Engineer: What is the target?

Analyst: It is the dUMP-forming dCTP deaminase from Flavobacteriales, or possibly one domain of it.

Engineer: Here is its sequence: MILSGKQILAHMGEDIKIDPFNEGQLNPNSYNLRLHNEVLVYDNEVLDMKSENTATKMVIPEEGLLLETGKLYLGRTIEHTTTESFVPMLEGRSSIGRLGLFVHVTAGFGDVGFSGYWTLEMFCVQPIRIYPGVEICQIFYHSIDGDFEKYSSNKYQHNKEVQPSMLYKDFEK

And here is the starting design, an 80-residue minibinder: SKEREQRLGFAAHVLRKYGFPADFAEVAIRVLERLARKIEEAGGKDEKLKKRFEVVLAQLEFVLAEMEEDMEEYIELVSQ

Modelled complex:
């Protein structure tokens, strides 16, 4: 069952925490999340699963940043979210998709107990100017039936910045 | 039943997910059509345009594959 916007609001400060929270970002069945002003682009022309790949941080200025086609941009939400009893799920918004900007979330179905900022994977089919604070995606909350395991991976838990891939840690002992 | 309502609610969410990728895909198709016309007008000699076409086509194919995987997941969920 997907929570309505009223149910999201009713659970705020308990099973659901969204910080900062703005009631104007509620939808009937979701909550819009805003784009933070920092993005990462990987430096390497070839990425290696077994290596820590370096990335360049860019700041989206108030006048906007022009995204190029053929590049992957890693962004994050302004909002920090925590859920104790629900499965969080993120999706892009129709109005963003209609500009040819694809927004994908690294973990499309989030785990219960995740607490942090969401990393956004973005690419565009033609050059587009993006701005900080745009309501770039939306979060949904699903109820779970039965027992569940909370998210516990240290790679991304309680993250505060845009995070590049940390897959290389799976090869370390 | 409540279980049926929960499954329908989740299924509606999965189908709503197609809304955003479908909107992106429509734009990608229009961009590909525009690029194809420009490539033809250049006599097939503009390598930058050809590269852009290939990138956008790959992006569209990725999104279409994601939609197909999401639809398969939806069918599996409603079949339980």
């Amino acid at each position: 069952m997907i929570l309505s916007g009223k149910q999201i609001l009713a659970h705020m400060g308990e099973d659901i925490k969204i910080d900062p929270f703005n009631e104007g970002q509620l939808n009937p069945n979701s909550y819009n999340l805003r784009l933070h002003n920092e993005v990462l682009v990987y430096d390497n022309e070839v990425l290696d699963m077994k290596s820590e790949n370096t990335a360049t941080k860019m700041v989206i200025p108030e006048e906007g940043l022009l995204l190029e086609t053929g590049k992957l941009y890693l962004g994050r939400t302004i909002e920090h979210t925590t859920t104790e009893s629900f499965v969080p799920m993120l999706e892009g918004r129709s109005s963003i998709g209609r500009l040819g900007l694809f927004v994908h979330v690294t973990a499309g179905f989030g785990d219960v107990g995740f607490s942090g900022y969401w990393t956004l994977e973005m690419f565009c089919v033609q050059p587009i100017r993006i701005y900080p604070g745009v309501e770039i995606c939306q979060i949904f909350y699903h109820s779970i039936d039965g027992d569940f395991e909370k998210y516990s991976s240290n790679k991304y838990q309680h993250n505060k910045e845009v995070q590049p891939s940390m897959l290389y840690k799976d090869f370390e002992k | 039943s409540k279980e049926r309502e929960q499954r329908l609610g989740f299924a509606a969410h999965v189908l709503r997910k197609y809304g955003f990728p479908a909107d992106f895909a429509e734009v990608a198709i229009r961009v590909l059509e525009r690029l194809a016309r420009k490539i033809e007008e250049a006599g097939g000699k503009d390598e930058k345009l050809k590269k852009r076409f290939e990138v956008v086509l790959a992006q569209l194919e990725f999104v279409l594959a994601e939609m197909e995987e999401d639809m398969e997941e939806y069918i599996e969920l409603v079949s339980q």

Where does it sit?

Analyst: Its two helices lie across a site that includes the target's strand residues M89, E91, F102 and F123, a helical stretch from S94 to L99, and a loop bearing V125 and Q126. All structures and outcomes here are model predictions, so experiments might show something different.

Engineer: Take a binder mutant with Q to L at position 6, K to D at 17, A to W at 28 and Q to W at 59. Does it bind more or less avidly?

Analyst: Less avidly, the prediction suggests, with no reliable placement on the target. Originally Q6 only grazes the target, K17 makes a backbone hydrogen bond with target E91, A28 rests against target V125, and Q59 bonds to the backbone of target C124. The tryptophans may crowd the site and aspartate may repel E91, but no single change can be blamed.

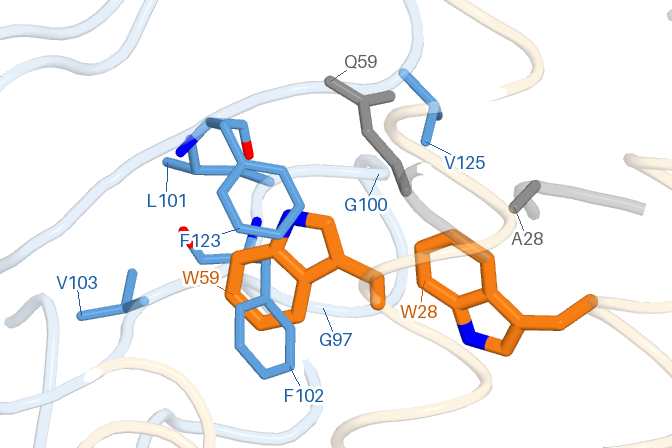
Q to W at 59 and A to W at 28, overlaid on the earlier pose near target F102, F123 and V125, with old side chains gray, new ones orange and target residues blue. These views use one predicted model apiece and draw its polar contacts as dashes; the description keeps to bonds found in a majority of the models.

Engineer: If we introduced A to F at position 28, V to M at 31, R to Y at 34 and F to Y at 62, should we expect improvement?

Analyst: No, expect a decline, and an uncertain pose. Binder A28, V31 and R34 line the target's V125 and Q126 loop, with R34 hydrogen bonding to Q126, while F62 meets target F123. Extra bulk along that loop could be the trouble, though the changes cannot be separated.

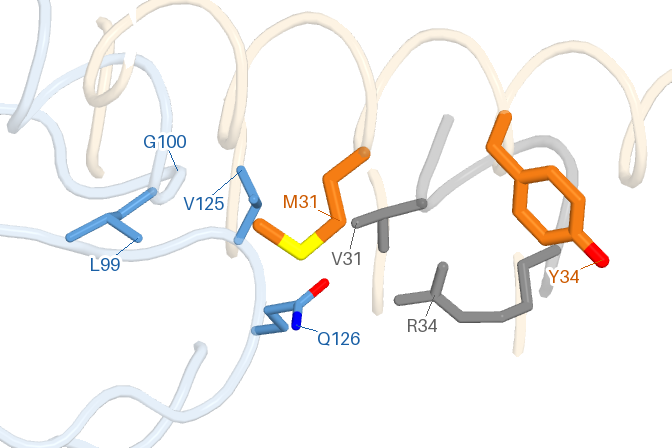
V to M at 31 and R to Y at 34, overlaid on the earlier pose near target V125 and Q126.

Engineer: If the binder carried D to W at position 23, would binding get stronger?

Analyst: No, it is predicted to weaken. D23, on the first helix, hydrogen bonds to target S94 and forms a salt bridge with target R98. The mutant finds no convincing position, plausibly because a large neutral ring cannot replace a compact carboxylate in that polar spot.

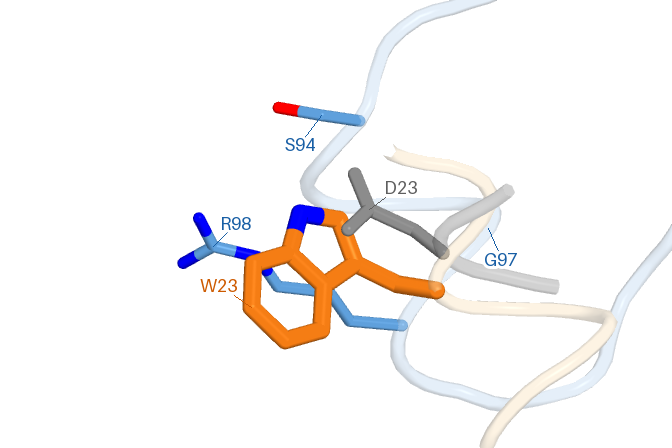
D to W at 23, with target S94, G97 and R98.

Engineer: Briefly, V to Y at position 55 and binding?

Analyst: Impairs it, by prediction. V55, on the second helix, just brushes target G70. Tyrosine leaves the docking uncertain, so that light contact may not mean there is room for a ring.

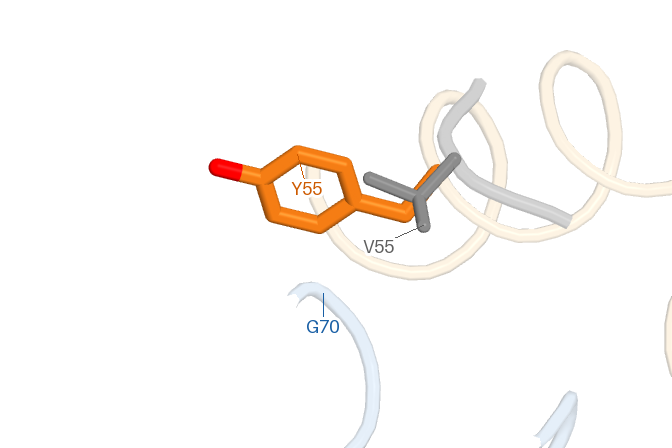
V to Y at 55, beside target G70.

Engineer: After Q to N at position 6 alone, is binding more or less avid?

Analyst: Apparently neither; predicted binding looks unchanged. Glutamine skims target M1, S143 and D145, and the shorter asparagine skims only D145. Neither amide seems to contribute much in this setting, and we keep the starting design.

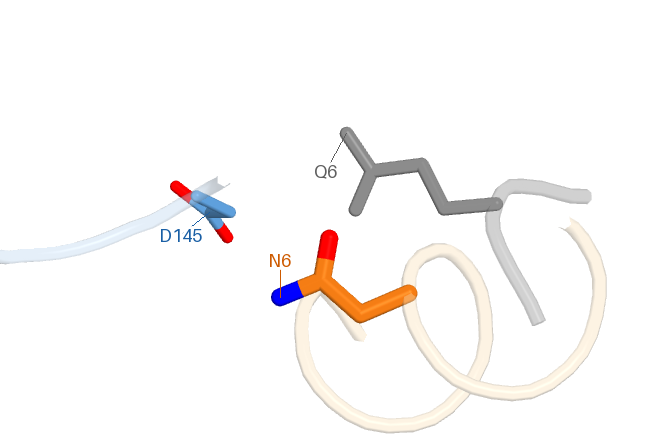
Q to N at 6 near target D145, with the old binder overlaid on the new pose.

Engineer: Should we expect improvement from F to N at position 10, R to Y at 16, V to Y at 56 and E to A at 73?

Analyst: No, expect this mutant to do worse, with no dependable pose. Binder F10 leans on target F109, R16 on F140 and V56 on V125, while E73 has no lasting contact. Losing an aromatic contact or crowding V125 could each hurt, but neither is isolated.

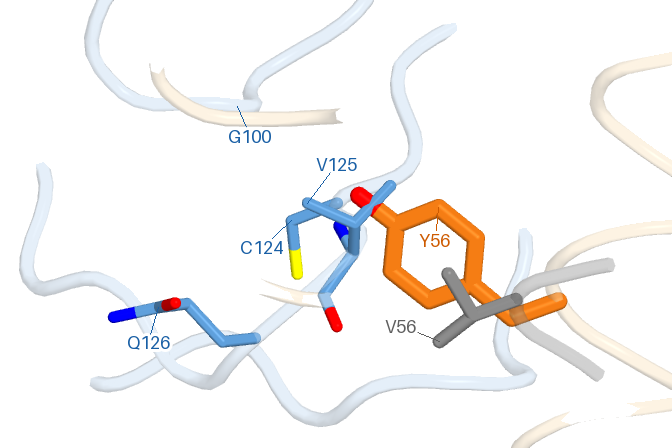
V to Y at 56, overlaid on the earlier pose near target C124, V125 and Q126.

Engineer: With V to N at position 27, would binding get stronger?

Analyst: No, the model has it weakening and cannot settle on a placement. Binder V27 nestles against target R98 and G100. Asparagine is similar in size, so the likelier problem is covering a polar amide without giving it hydrogen-bond partners.

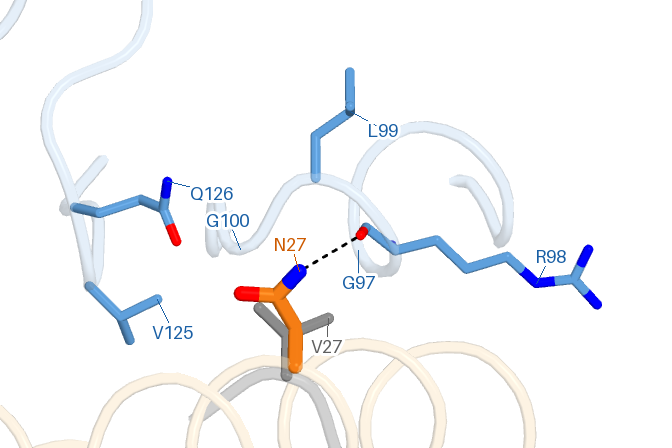
V to N at 27, with target R98, G100 and their neighbors.

Engineer: And F to R at position 24?

Analyst: It impairs predicted binding. Binder F24 sits centrally, among target G97, G100, L101, F102, F123 and V125. With arginine there is no trustworthy pose, presumably because this greasy hollow suits a flat ring and offers little to offset a buried charge.

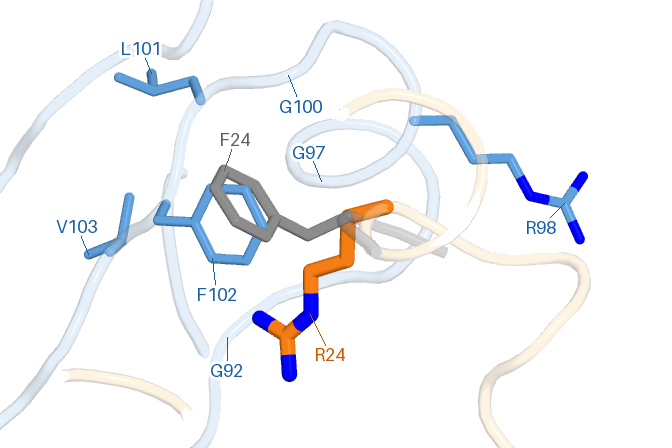
F to R at 24, with target G97, G100, L101 and F102.

Engineer: After K to M at position 2, Q to N at 6, P to A at 21 and D to L at 70, does the binder hold more or less avidly?

Analyst: More avidly, the prediction suggests. Binder M2 now lies against target D145, where lysine had no steady contact. N6 and A21 touch the target only faintly, as their predecessors do, and position 70 stays clear of it.

Contacts also shift around target E91. Binder K17 lets go of it, R16 moves against it, and H13 gains a hydrogen bond to it while leaving target H142. Alanine may regularize the first helix where proline stood, but the credit belongs to the group. This mutant becomes the working design, with all four changes.

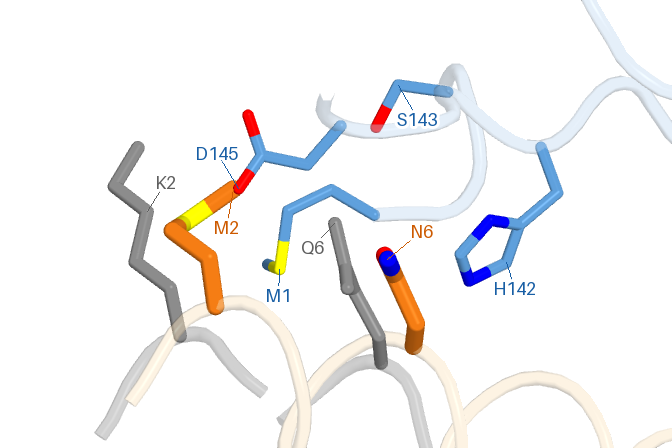
Q to N at 6 and K to M at 2 near target H142, S143 and D145, with the old binder overlaid on the new pose.

Engineer: If we introduced V to T at position 55 there, should we expect improvement?

Analyst: No, expect no meaningful change. Valine now rests on target T69, and threonine lightly meets T69 and G70. Their similar branched shapes suggest that size matters more than polarity here, which also fits the tyrosine result. Valine stays.

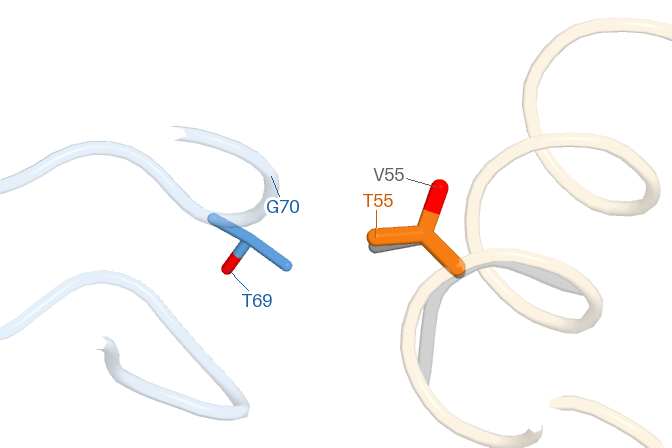
V to T at 55, with target T69 and G70.

Engineer: If the working design carried N back to Q at position 6, would binding get stronger?

Analyst: No, it would weaken, according to the model. Asparagine grazes target H142, S143 and D145. Glutamine settles against I144 instead, and binder D23 loses contact with target G97. The two amides are equivalent in the starting design, so the preference seems to depend on the accompanying changes.

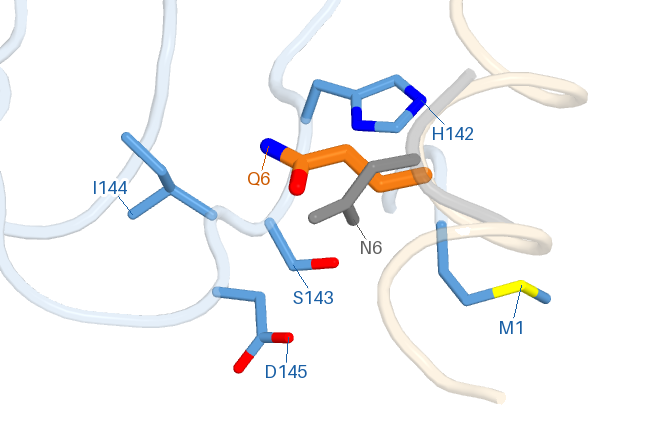
N to Q at 6, with target H142, S143, I144 and D145.

Engineer: Briefly, Q to V at position 59?

Analyst: Predicted binding suffers. Binder Q59 lies along target F123 and V125 and hydrogen bonds to the C124 backbone. Valine keeps only V125. Binder A28 gains contact with V125, but R16 loses target F140 and D23 loses G97. A short hydrocarbon cannot make that hydrogen bond, which may explain the decline.

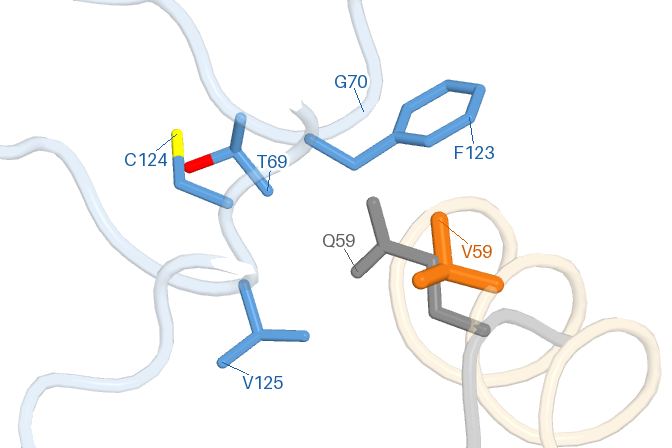
Q to V at 59, with target F123, C124 and V125.

Engineer: After F to Y at position 10, F to Y at 20, D to N at 23 and F to S at 24, is binding more or less avid?

Analyst: Far less avid, in the prediction, and no credible pose emerges. Binder F10 covers target M89 and F109, F20 fits against G92, R93, G97, F102 and V103, D23 bonds to S94, and F24 fills the central hollow. Serine probably leaves a cavity, while the new hydroxyls and lost charge may add to the cost. Their shares are unknown.

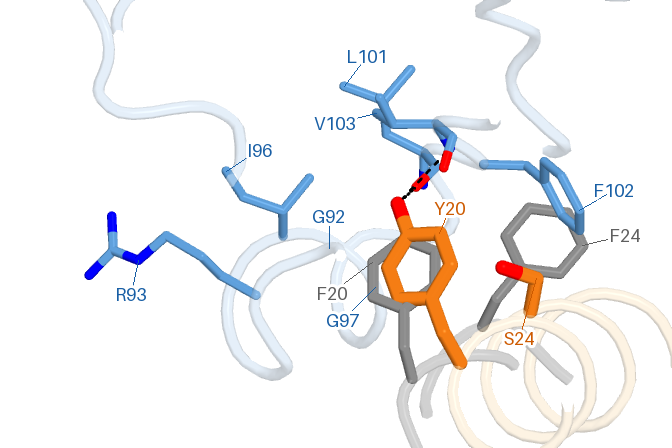
F to Y at 20 and F to S at 24, with target G92, R93, G97, F102 and V103.

Engineer: Should we expect V to A at position 14 to improve the binder?

Analyst: Yes, improvement is expected. Neither residue makes steady contact with the target, so the contacts do not explain it. Alanine favors helices more than valine does and may steady the first helix. A14 joins the working design.

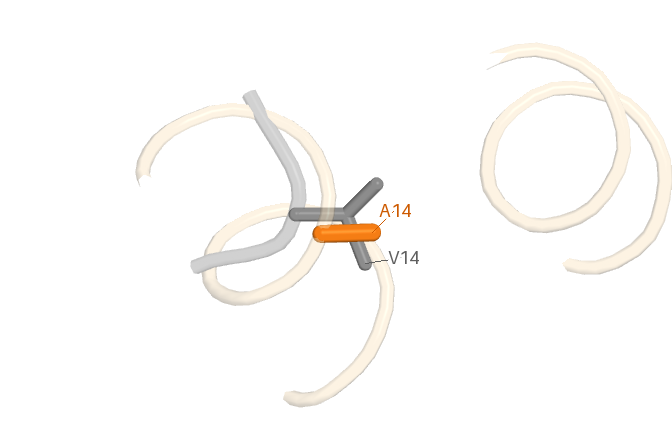
V to A at 14, with no target residue close enough to draw.

Engineer: If the binder carried K to E at position 48, would binding get stronger?

Analyst: No, it is predicted to weaken sharply, with no secure placement. K48, on the second helix, has no persistent target contact, so the interface offers no explanation. Reversing the charge might disturb the binder's own fold or its long-range electrostatics.

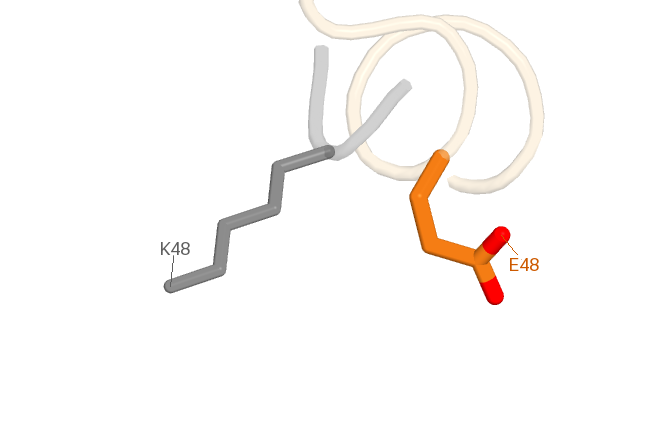
K to E at 48, overlaid on the earlier pose, with no target residue close enough to draw.

Engineer: Briefly, V to Y at position 63 and binding?

Analyst: Impairs it severely, by prediction. Binder V63 tucks against target F102 and F123, and the mutant has no well-defined pose. Those rings seem to leave space for a compact hydrophobic group, but not for tyrosine.

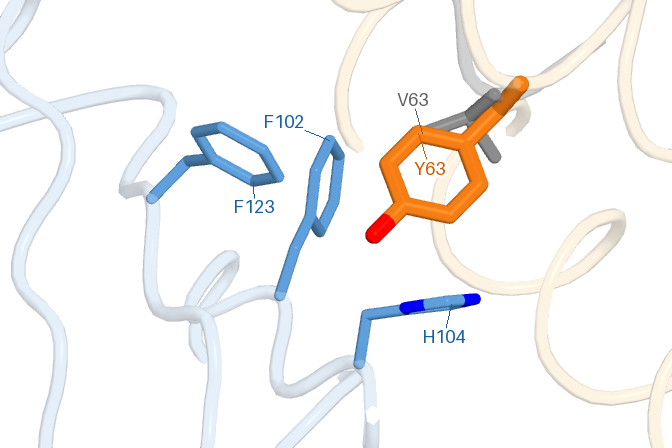
V to Y at 63, with target F102, H104 and F123.

Engineer: After Q to M at position 59, does it bind more or less avidly?

Analyst: Less avidly, the model indicates. Methionine spreads over target T69, G70, F123, C124 and V125, but the hydrogen bond to C124 is gone, and binder D23 sits less closely against target S94. Valine forfeits the same bond, so it seems that broader contact cannot replace the glutamine amide.

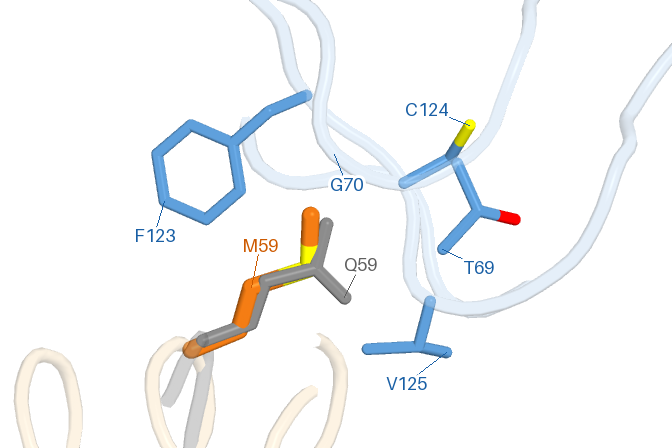
Q to M at 59, with target T69, G70, F123, C124 and V125.

Engineer: If we introduced V to A at position 56, should we expect improvement?

Analyst: Yes, expect a large one. Valine presses against target V125, whereas alanine hardly reaches it. Meanwhile binder A28 and V31 gain contact with V125, and F10 with target F109. Trimming the second helix here may let the first seat more closely. A56 enters the working design.

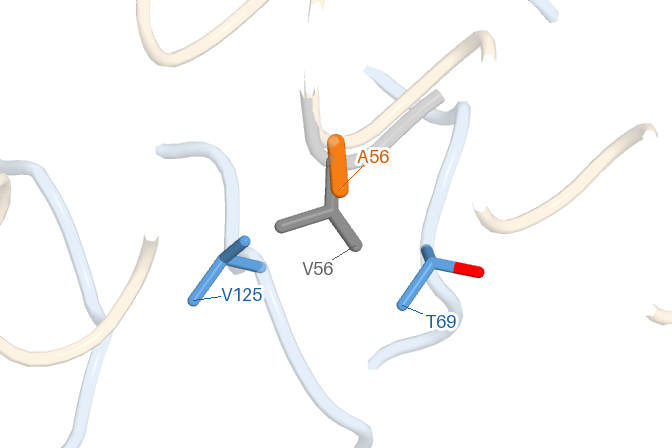
V to A at 56, with target T69 and V125.

Engineer: Which design is best overall?

Analyst: That mutant, which is predicted to bind far better than the start, with a confidently modelled interface. It carries K to M at 2, Q to N at 6, V to A at 14, P to A at 21, V to A at 56 and D to L at 70.

Its sequence is: SMERENRLGFAAHALRKYGFAADFAEVAIRVLERLARKIEEAGGKDEKLKKRFEVALAQLEFVLAEMEELMEEYIELVSQ

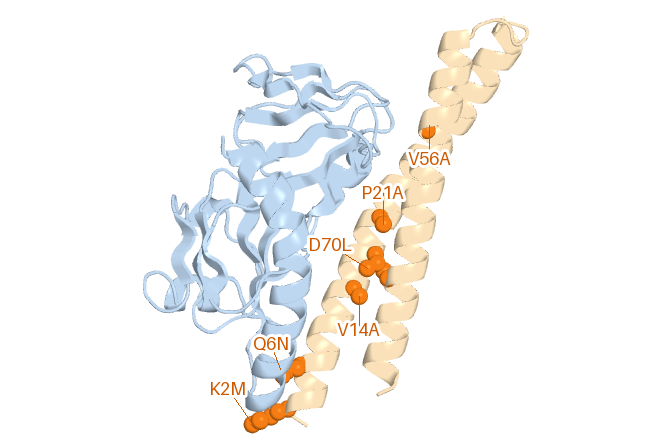
The whole final complex, with the target pale blue, the binder pale orange and side chains that differ from the start as orange spheres.

Engineer: So what does this target want from a binder?

Analyst: The predictions favor a hydrophobic center, with binder F24 in the hollow by target F102, F123 and V125, and compact V27 and V63 nearby. Binder F20, F62 and F10 add aromatic contacts, though none is changed alone.

Around that center they favor specific polar partners: binder D23 for target S94 and Q59 for the C124 backbone. In the final model, binder H13 also hydrogen bonds to target E91, R16 forms a salt bridge with it, and N6 rests against target F148.

They also favor small side chains: alanine at binder position 56, facing target V125, alanine at 14, away from the interface, and valine or threonine at 55. They disfavor large rings at 23, 55 and 63, arginine at 24, asparagine at 27, hydrophobic replacements at 59, and glutamate at 48, even though that position has no steady contact with the target.